# A nanobody against a DUF6966 domain-containing protein

The target, a DUF6966 domain-containing protein from Gammaproteobacteria: MKIAVTVRRKQLRALTEYLELLCELLRLDSQCGWTTHFEHSLSVANRLLETGFEQVELNELSLSIRSVYGGMGSFNDYVPLVDTPAYRAWRRQHADADRVTSKVYDAALALMTIGGQNA

The starting binder, a nanobody (VHH): QVQLQESGGGLVQAGGSLRLSCAASERLSSFYTVGWFRQGPGKEREFAAAINWRSGKTYYADSVKGRFTISRDNDKNTVYLQMNSLKPDDTAVYYCAALRIFYGGGGFEPSQFDYWGQGTQVTVSS

All structures and outcomes here were computed rather than measured, so every effect on binding is a prediction. Residues are numbered sequentially along each chain, not by an antibody scheme.

## The site

The target site consisted mostly of loops, around D29 to G33, G70 to S74 and Y78 to L81, with helices supplying W34 and D77. From the binder's CDR1, S30 and Y32 reached target Q31, Y78 and V79. In CDR2, R54 and K57 formed salt bridges with target D29 and D77, respectively. CDR3 paired its backbone with the target's and set F102 against target W34 and Y78. Binder F47, Y59 and F108 gathered around target M72.

A script chose the changes and made each mutant from the best design so far, called the parent. Changes were carried forward only if the mutant ranked higher than its parent.

## The Q31 loop and its neighbours

Mutant 1 combined F31L, R54M and Y103G. Binder F31 had grazed target Q31, and Y103 had rested on target G33. R54, besides its salt bridge, had hydrogen-bonded to target Q31 and the V79 backbone while lying against V79. The mutant ranked far lower and could not be placed reliably on the target. Methionine lacks arginine's charge and hydrogen-bond donors, and glycine has no ring to cover G33, so either loss could have been responsible.

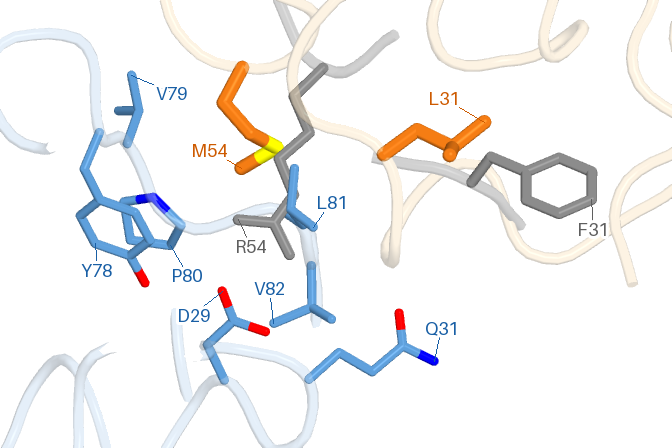
R54M and F31L near target D29, Q31 and V79, with old side chains in gray, new ones in orange and target residues in blue. In every panel, a dashed line is a polar contact in that particular model; the discussion ignores those that don't recur across predictions.

Mutant 2 carried F31H, F102Y and G104S. Binder F102 had nestled among target W34, S74, F75 and Y78, its backbone bonded to those of Q31 and G33. F31 had only brushed target Q31, and G104 target W34 and G73. This combination came out far behind in the prediction, with no dependable pose. An added hydroxyl may have been hard to accommodate among the target's rings, although F102Y was never tested alone.

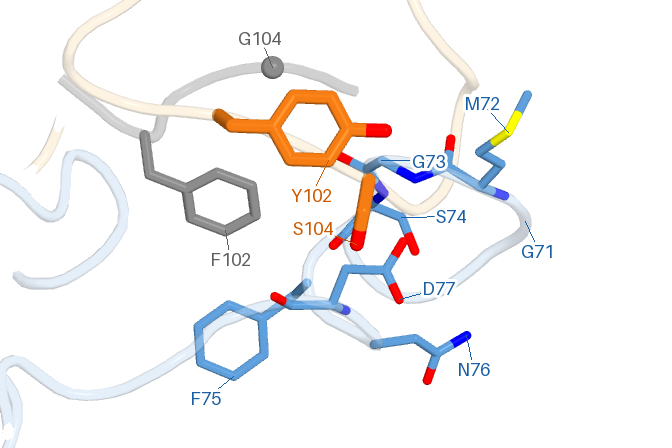
F102Y and G104S, laid onto the parent's pose, beside target G71 to D77.

Mutant 3 altered CDR1 with S30N and Y32L. Binder S30 had made a backbone hydrogen bond to target Q31, while Y32 had leaned on target Y78 and bonded to the V79 backbone. The pair was predicted to be strongly deleterious, and the binding geometry became uncertain. Leucine offers neither an aromatic face nor a hydroxyl, which plausibly cost both roles of the tyrosine.

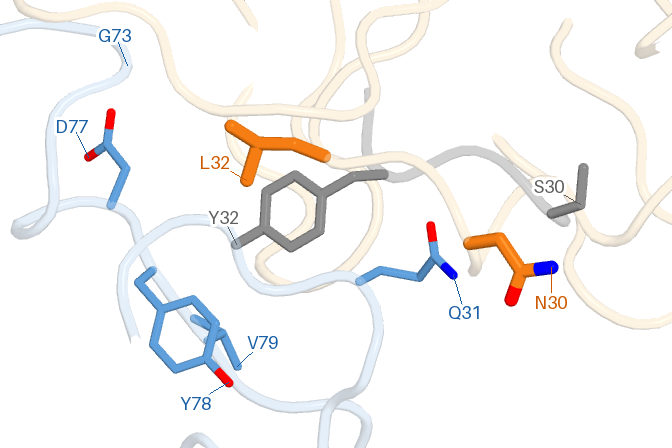
Y32L and S30N with target Q31, Y78 and V79.

In mutant 4, S55Y replaced a serine that had touched target V79, and F108Q a ring that had covered target M72 and G73. It underperformed badly in silico, leaving no trustworthy contacts to inspect. Polar glutamine was probably a poor partner for methionine, and tyrosine may have crowded V79.

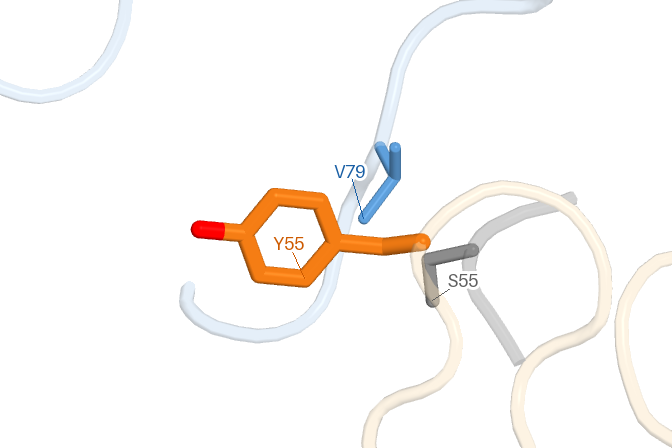
S55Y beside target V79.

Mutant 5 paired F31I, at the light contact with target Q31, with R54K, at the arginine linking target D29, Q31 and V79. It ranked far below the parent, and no convincing pose emerged. Lysine keeps the charge but lacks the flat guanidinium group that can serve several acceptors at once. Charge alone may thus have been insufficient, though both replacements of R54 came with a change at binder position 31.

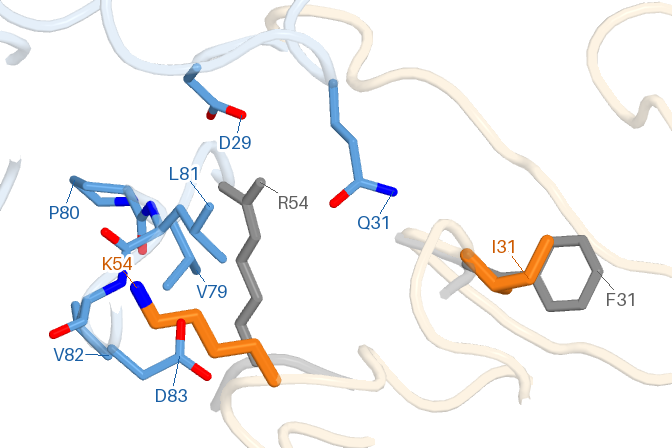
R54K and F31I, superimposed on the parent's pose, near target D29, Q31 and V79.

Mutant 6 brought together F31L, T33M and R100K. Binder F31 had skimmed target Q31, T33 had had no persistent target contact, and R100 had made a backbone hydrogen bond to Q31. The mutant came out ahead in the prediction and became the parent.

L31, M33 and K100 reproduced the roles of the residues they replaced. Elsewhere, binder F102 gained packing against target D77 and lost it against F75, Y103 reached target W34, and S55 loosened from target V79. The changes may have acted indirectly by adjusting how the binder's loops sat, but none could be credited individually.

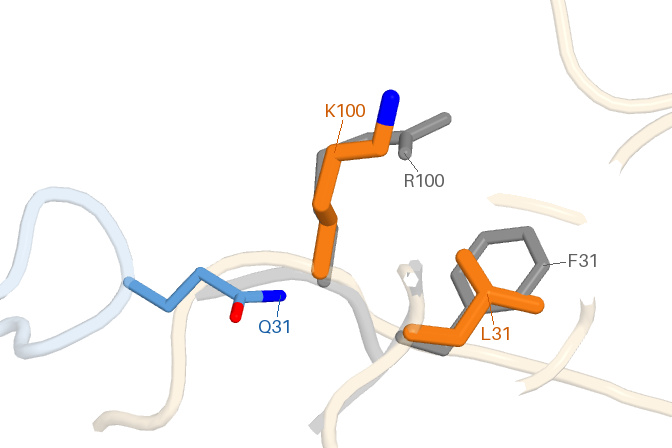
R100K and F31L beside target Q31.

Mutant 7 introduced K100S and E109R. Binder K100 had held the backbone hydrogen bond to target Q31, whereas E109 had made no lasting contact. The pair was predicted to be beneficial, so the parent now carried L31, M33, S100 and R109. S100 kept the bond and R109 found no steady partner on the target, leaving the gain unexplained by contacts. The bond at position 100 evidently did not require a long, basic side chain.

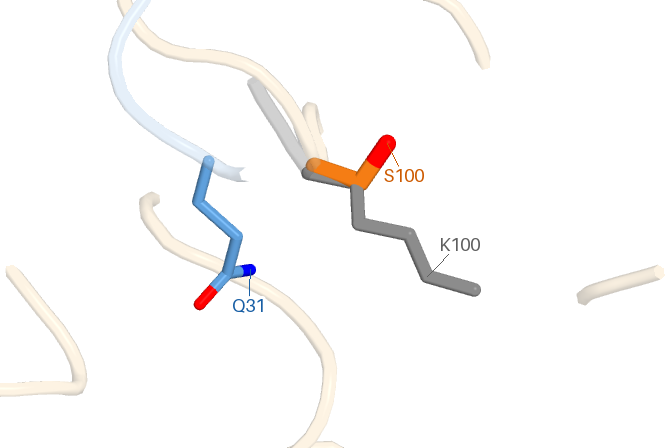
K100S next to target Q31.

## CDR3 and the surface around W34 and M72

Mutant 8 carried G104L and G107V. Binder G104 had lightly touched target W34, G73 and S74, and G107 had bonded backbone to backbone with target M72. The design ranked much lower, with its placement unresolved. Glycine permits tight turns and close backbone approaches, either of which these branched side chains might have obstructed.

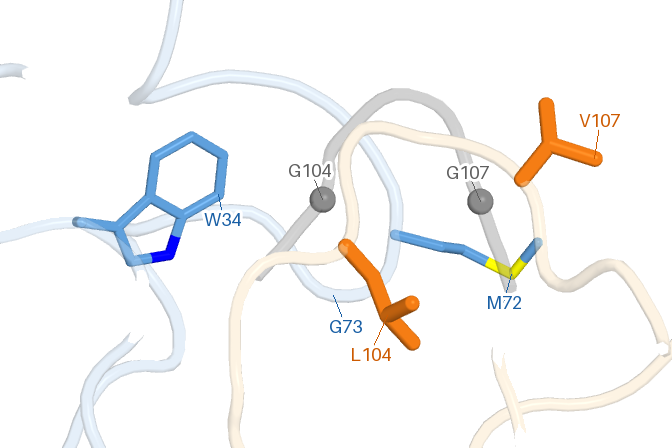
G104L and G107V with target W34, M72 and G73.

Mutant 9 exchanged tyrosines for histidines through Y32H and Y103H. In the parent, Y32 had lain against target Q31 and Y78 and bonded to the V79 backbone, while Y103 had covered target G33 and W34. The prediction put this mutant far behind and gave no reliable complex. The smaller, more polar histidine probably could not match tyrosine's reach or packing surface at one or both sites.

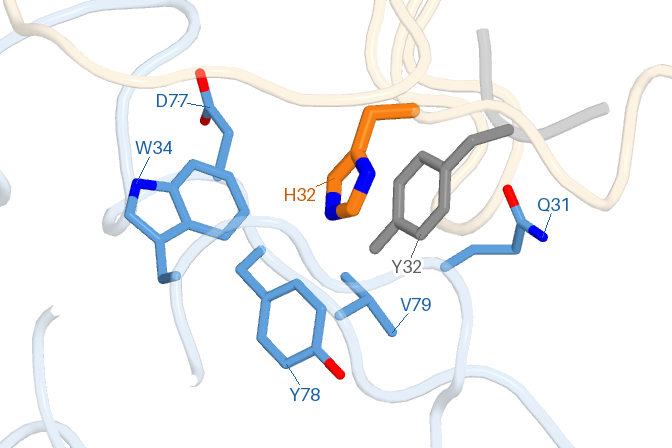
Y32H near target Q31, Y78 and V79.

Mutant 10 joined F102S to G106A. Binder F102 had contacted target W34, G73, D77 and Y78 in addition to its backbone bonds, and G106 had grazed target G70 and M72. These changes were predicted to be severely deleterious, and the pose was indeterminate. Serine could in principle keep the backbone bonds, so loss of the ring's packing was a likely cause, with a possible contribution from the less flexible alanine.

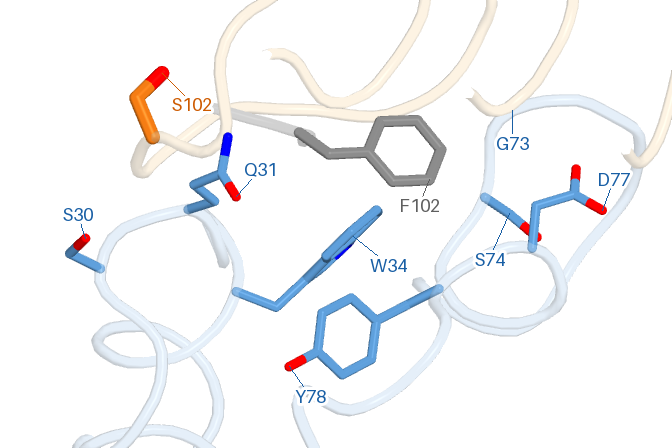
F102S, laid onto the parent's pose, among target W34, G73, D77 and Y78.

Mutant 11 contained S55L and G107L. Binder S55 had made a marginal contact with target V79, and G107 had paired with the target M72 backbone. It underperformed by a wide margin in silico and had no well-defined pose. As in mutant 8, a side chain at 107 may have distorted CDR3, but extra bulk at 55 was another possible cause.

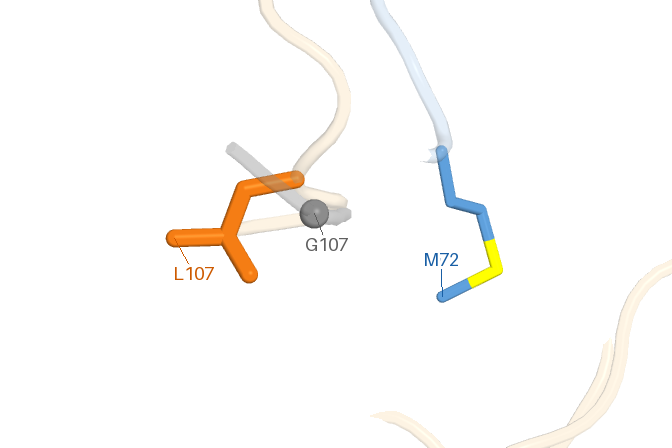
G107L, overlaid on the parent's pose, beside target M72.

Mutant 12 combined the reversion M33T with Y103F. Binder M33 had had no regular target partner, and Y103 had rested on target G33 and W34. The mutant ranked far lower. F103 retained that packing and T33 made no steady contact, but binder Y32 lost its packing on target Q31 and Y78, and N52 lost a hydrogen bond to the target D77 backbone. New packing appeared between binder K57 and target D77, and between F102 and target S74 and F75.

The F75 contact had disappeared when M33 arrived and now returned with threonine, suggesting that position 33 influenced the arrangement of the loops. The missing hydroxyl at 103 could also have mattered.

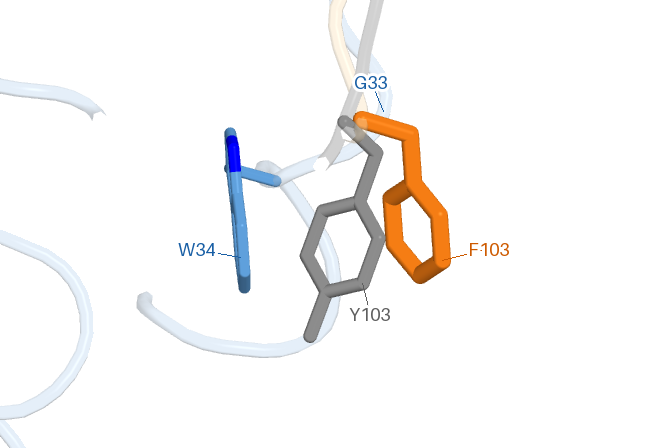
Y103F with target G33 and W34.

## The D77 to V79 segment and the interface rim

Mutant 13 made the changes N52L and S100T. Binder N52 had hydrogen-bonded to the target D77 backbone, and S100 had made its backbone bond to target Q31. The result fell far behind the parent in the prediction. T100 preserved its bond, whereas L52 only skimmed D77. Loss of the asparagine amide was the simplest explanation, although a cost from branched threonine could not be excluded.

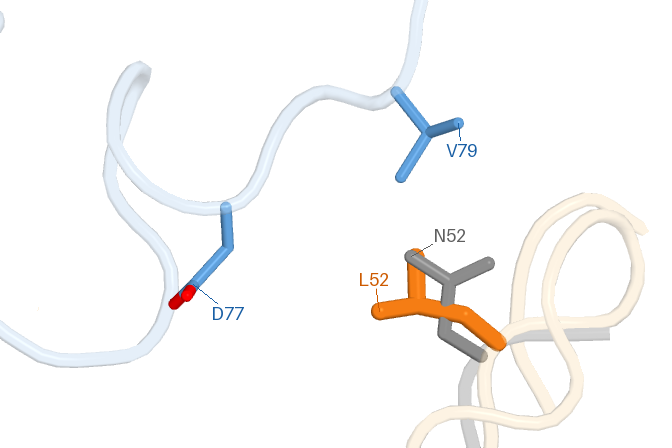
N52L near target D77 and V79.

Mutant 14 carried L31S and S55T, at binder residues that had only brushed target Q31 and V79, respectively. The pair was predicted to be highly deleterious, and no credible pose remained. Such faint contacts did not explain so large an effect, which perhaps arose from altered loop shape.

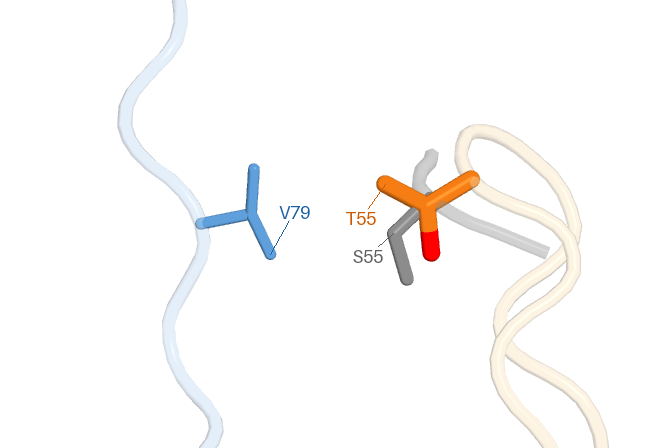
S55T, placed on the parent's pose, beside target V79.

Mutant 15 coupled the reversion L31F with G104Y. Binder L31 had lain at the edge of target Q31, and G104 had just reached target W34, G73 and S74. This design ranked much lower and could not be positioned with confidence. Because phenylalanine at 31 had been compatible with the starting pose, suspicion fell more on position 104, where serine and leucine had also accompanied large losses.

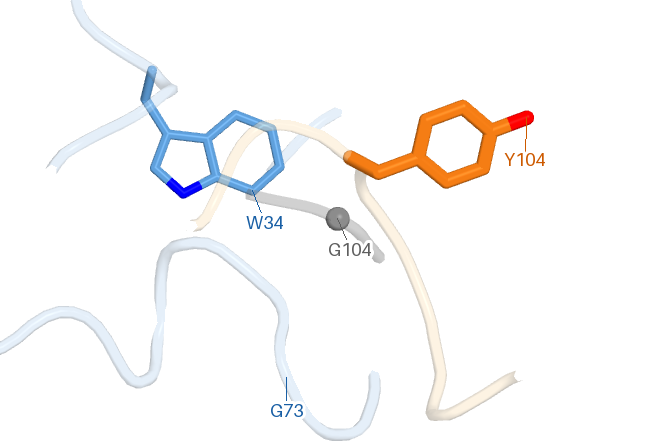
G104Y near target W34 and G73.

Mutant 16 removed hydroxyls through Y32F and Y59F. Binder Y32 had bonded to the target V79 backbone while contacting Q31 and Y78, and Y59 had bonded to target D77 while lying against it and M72. In silico, the mutant greatly underperformed, and its orientation was uncertain. Since both rings remained, at least one hydroxyl appeared important, probably as a hydrogen-bond donor.

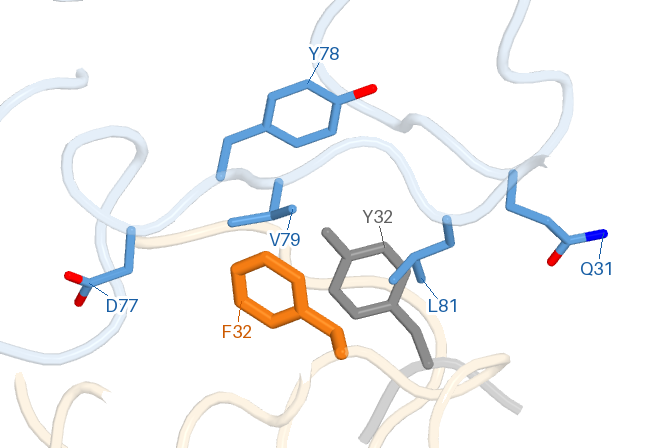
Y32F with target Q31, Y78 and V79.

Mutant 17 combined L31Y with S55T, where the parent had made glancing contacts with target Q31 and V79. It came out far behind in the prediction, without a settled pose. S55T was shared with mutant 14, so its added methyl group might have disturbed CDR2. Alternatively, both serine and tyrosine might have been poor substitutes for binder L31.

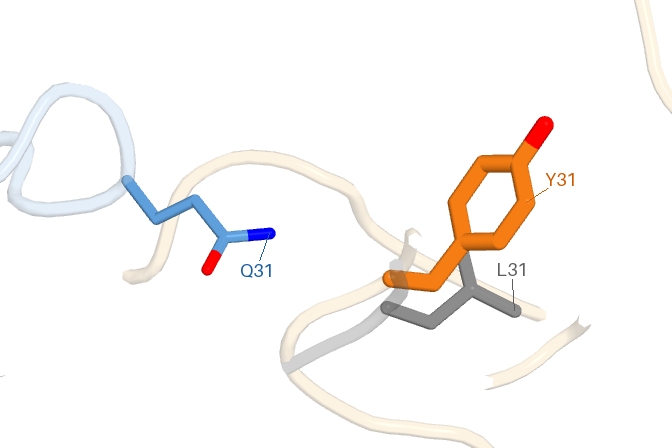
L31Y beside target Q31.

Mutant 18 comprised Y32N, S100G and G107S. Binder Y32 had engaged target Q31, Y78 and V79, while S100 and G107 had made backbone bonds to target Q31 and M72, respectively. The set was predicted to be strongly deleterious and yielded no reliable geometry. Asparagine was probably too short to replace tyrosine, and adding one glycine while removing another may have reshaped CDR3.

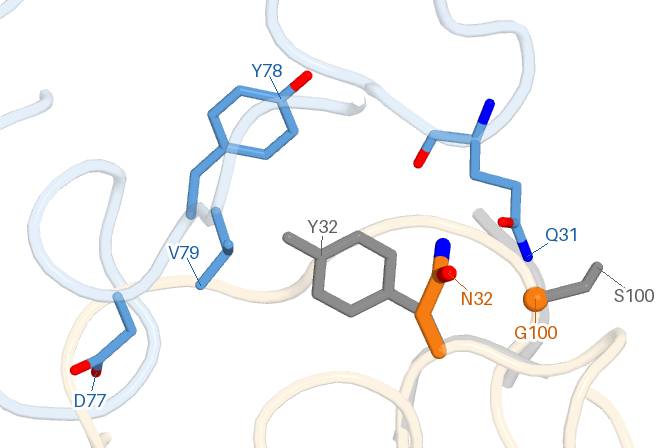
Y32N and S100G, laid onto the parent's pose, near target Q31, D77, Y78 and V79.

## The whole interface

The best design overall was mutant 7: QVQLQESGGGLVQAGGSLRLSCAASERLSSLYMVGWFRQGPGKEREFAAAINWRSGKTYYADSVKGRFTISRDNDKNTVYLQMNSLKPDDTAVYYCAALSIFYGGGGFRPSQFDYWGQGTQVTVSS

It differed from the start by F31L, T33M, R100S and E109R and ranked far higher, with a moderately confident predicted interface. None of the changed residues gained a target contact of its own, so the benefit was probably indirect. Additions lay at unchanged positions, including hydrogen bonds from binder N52 and Y59 to target D77 and a backbone pairing of binder G105 with target G73.

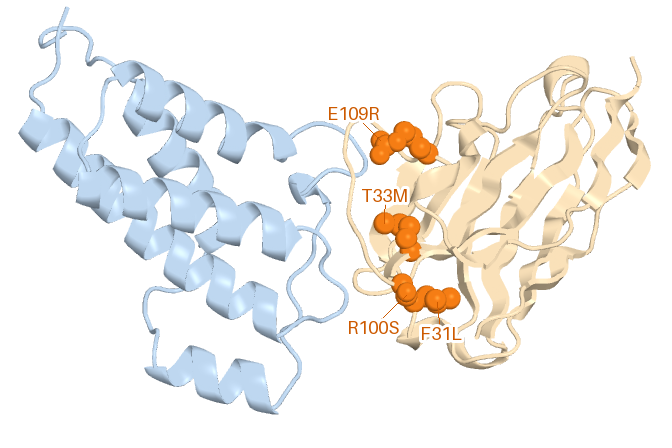
The final complex, with the target in pale blue, the binder in pale orange and side chains that differ from the start as orange spheres.

For this target, the predictions favored aromatic packing surrounded by well-placed polar groups, although every mutant carried several changes and individual preferences remained inferences. The packing came from binder F102 against target W34 and Y78, Y103 over target G33 and W34, and F47, Y59 and F108 around target M72. The favored polar groups were arginine at 54 for target D29, Q31 and V79, the tyrosine hydroxyl at 32 for the target V79 backbone, and binder N52, K57 and the Y59 hydroxyl for target D77.

Around these contacts, the predictions favored a binder with glycines from 104 to 107, a small serine at 55, and L31, M33, S100 and R109 kept as a set. They disfavored designs that added bulk to the glycine stretch or position 55, shrank the contacting rings, or removed the hydrogen-bonding groups of the interface tyrosines, N52 or R54, even by apparently conservative changes.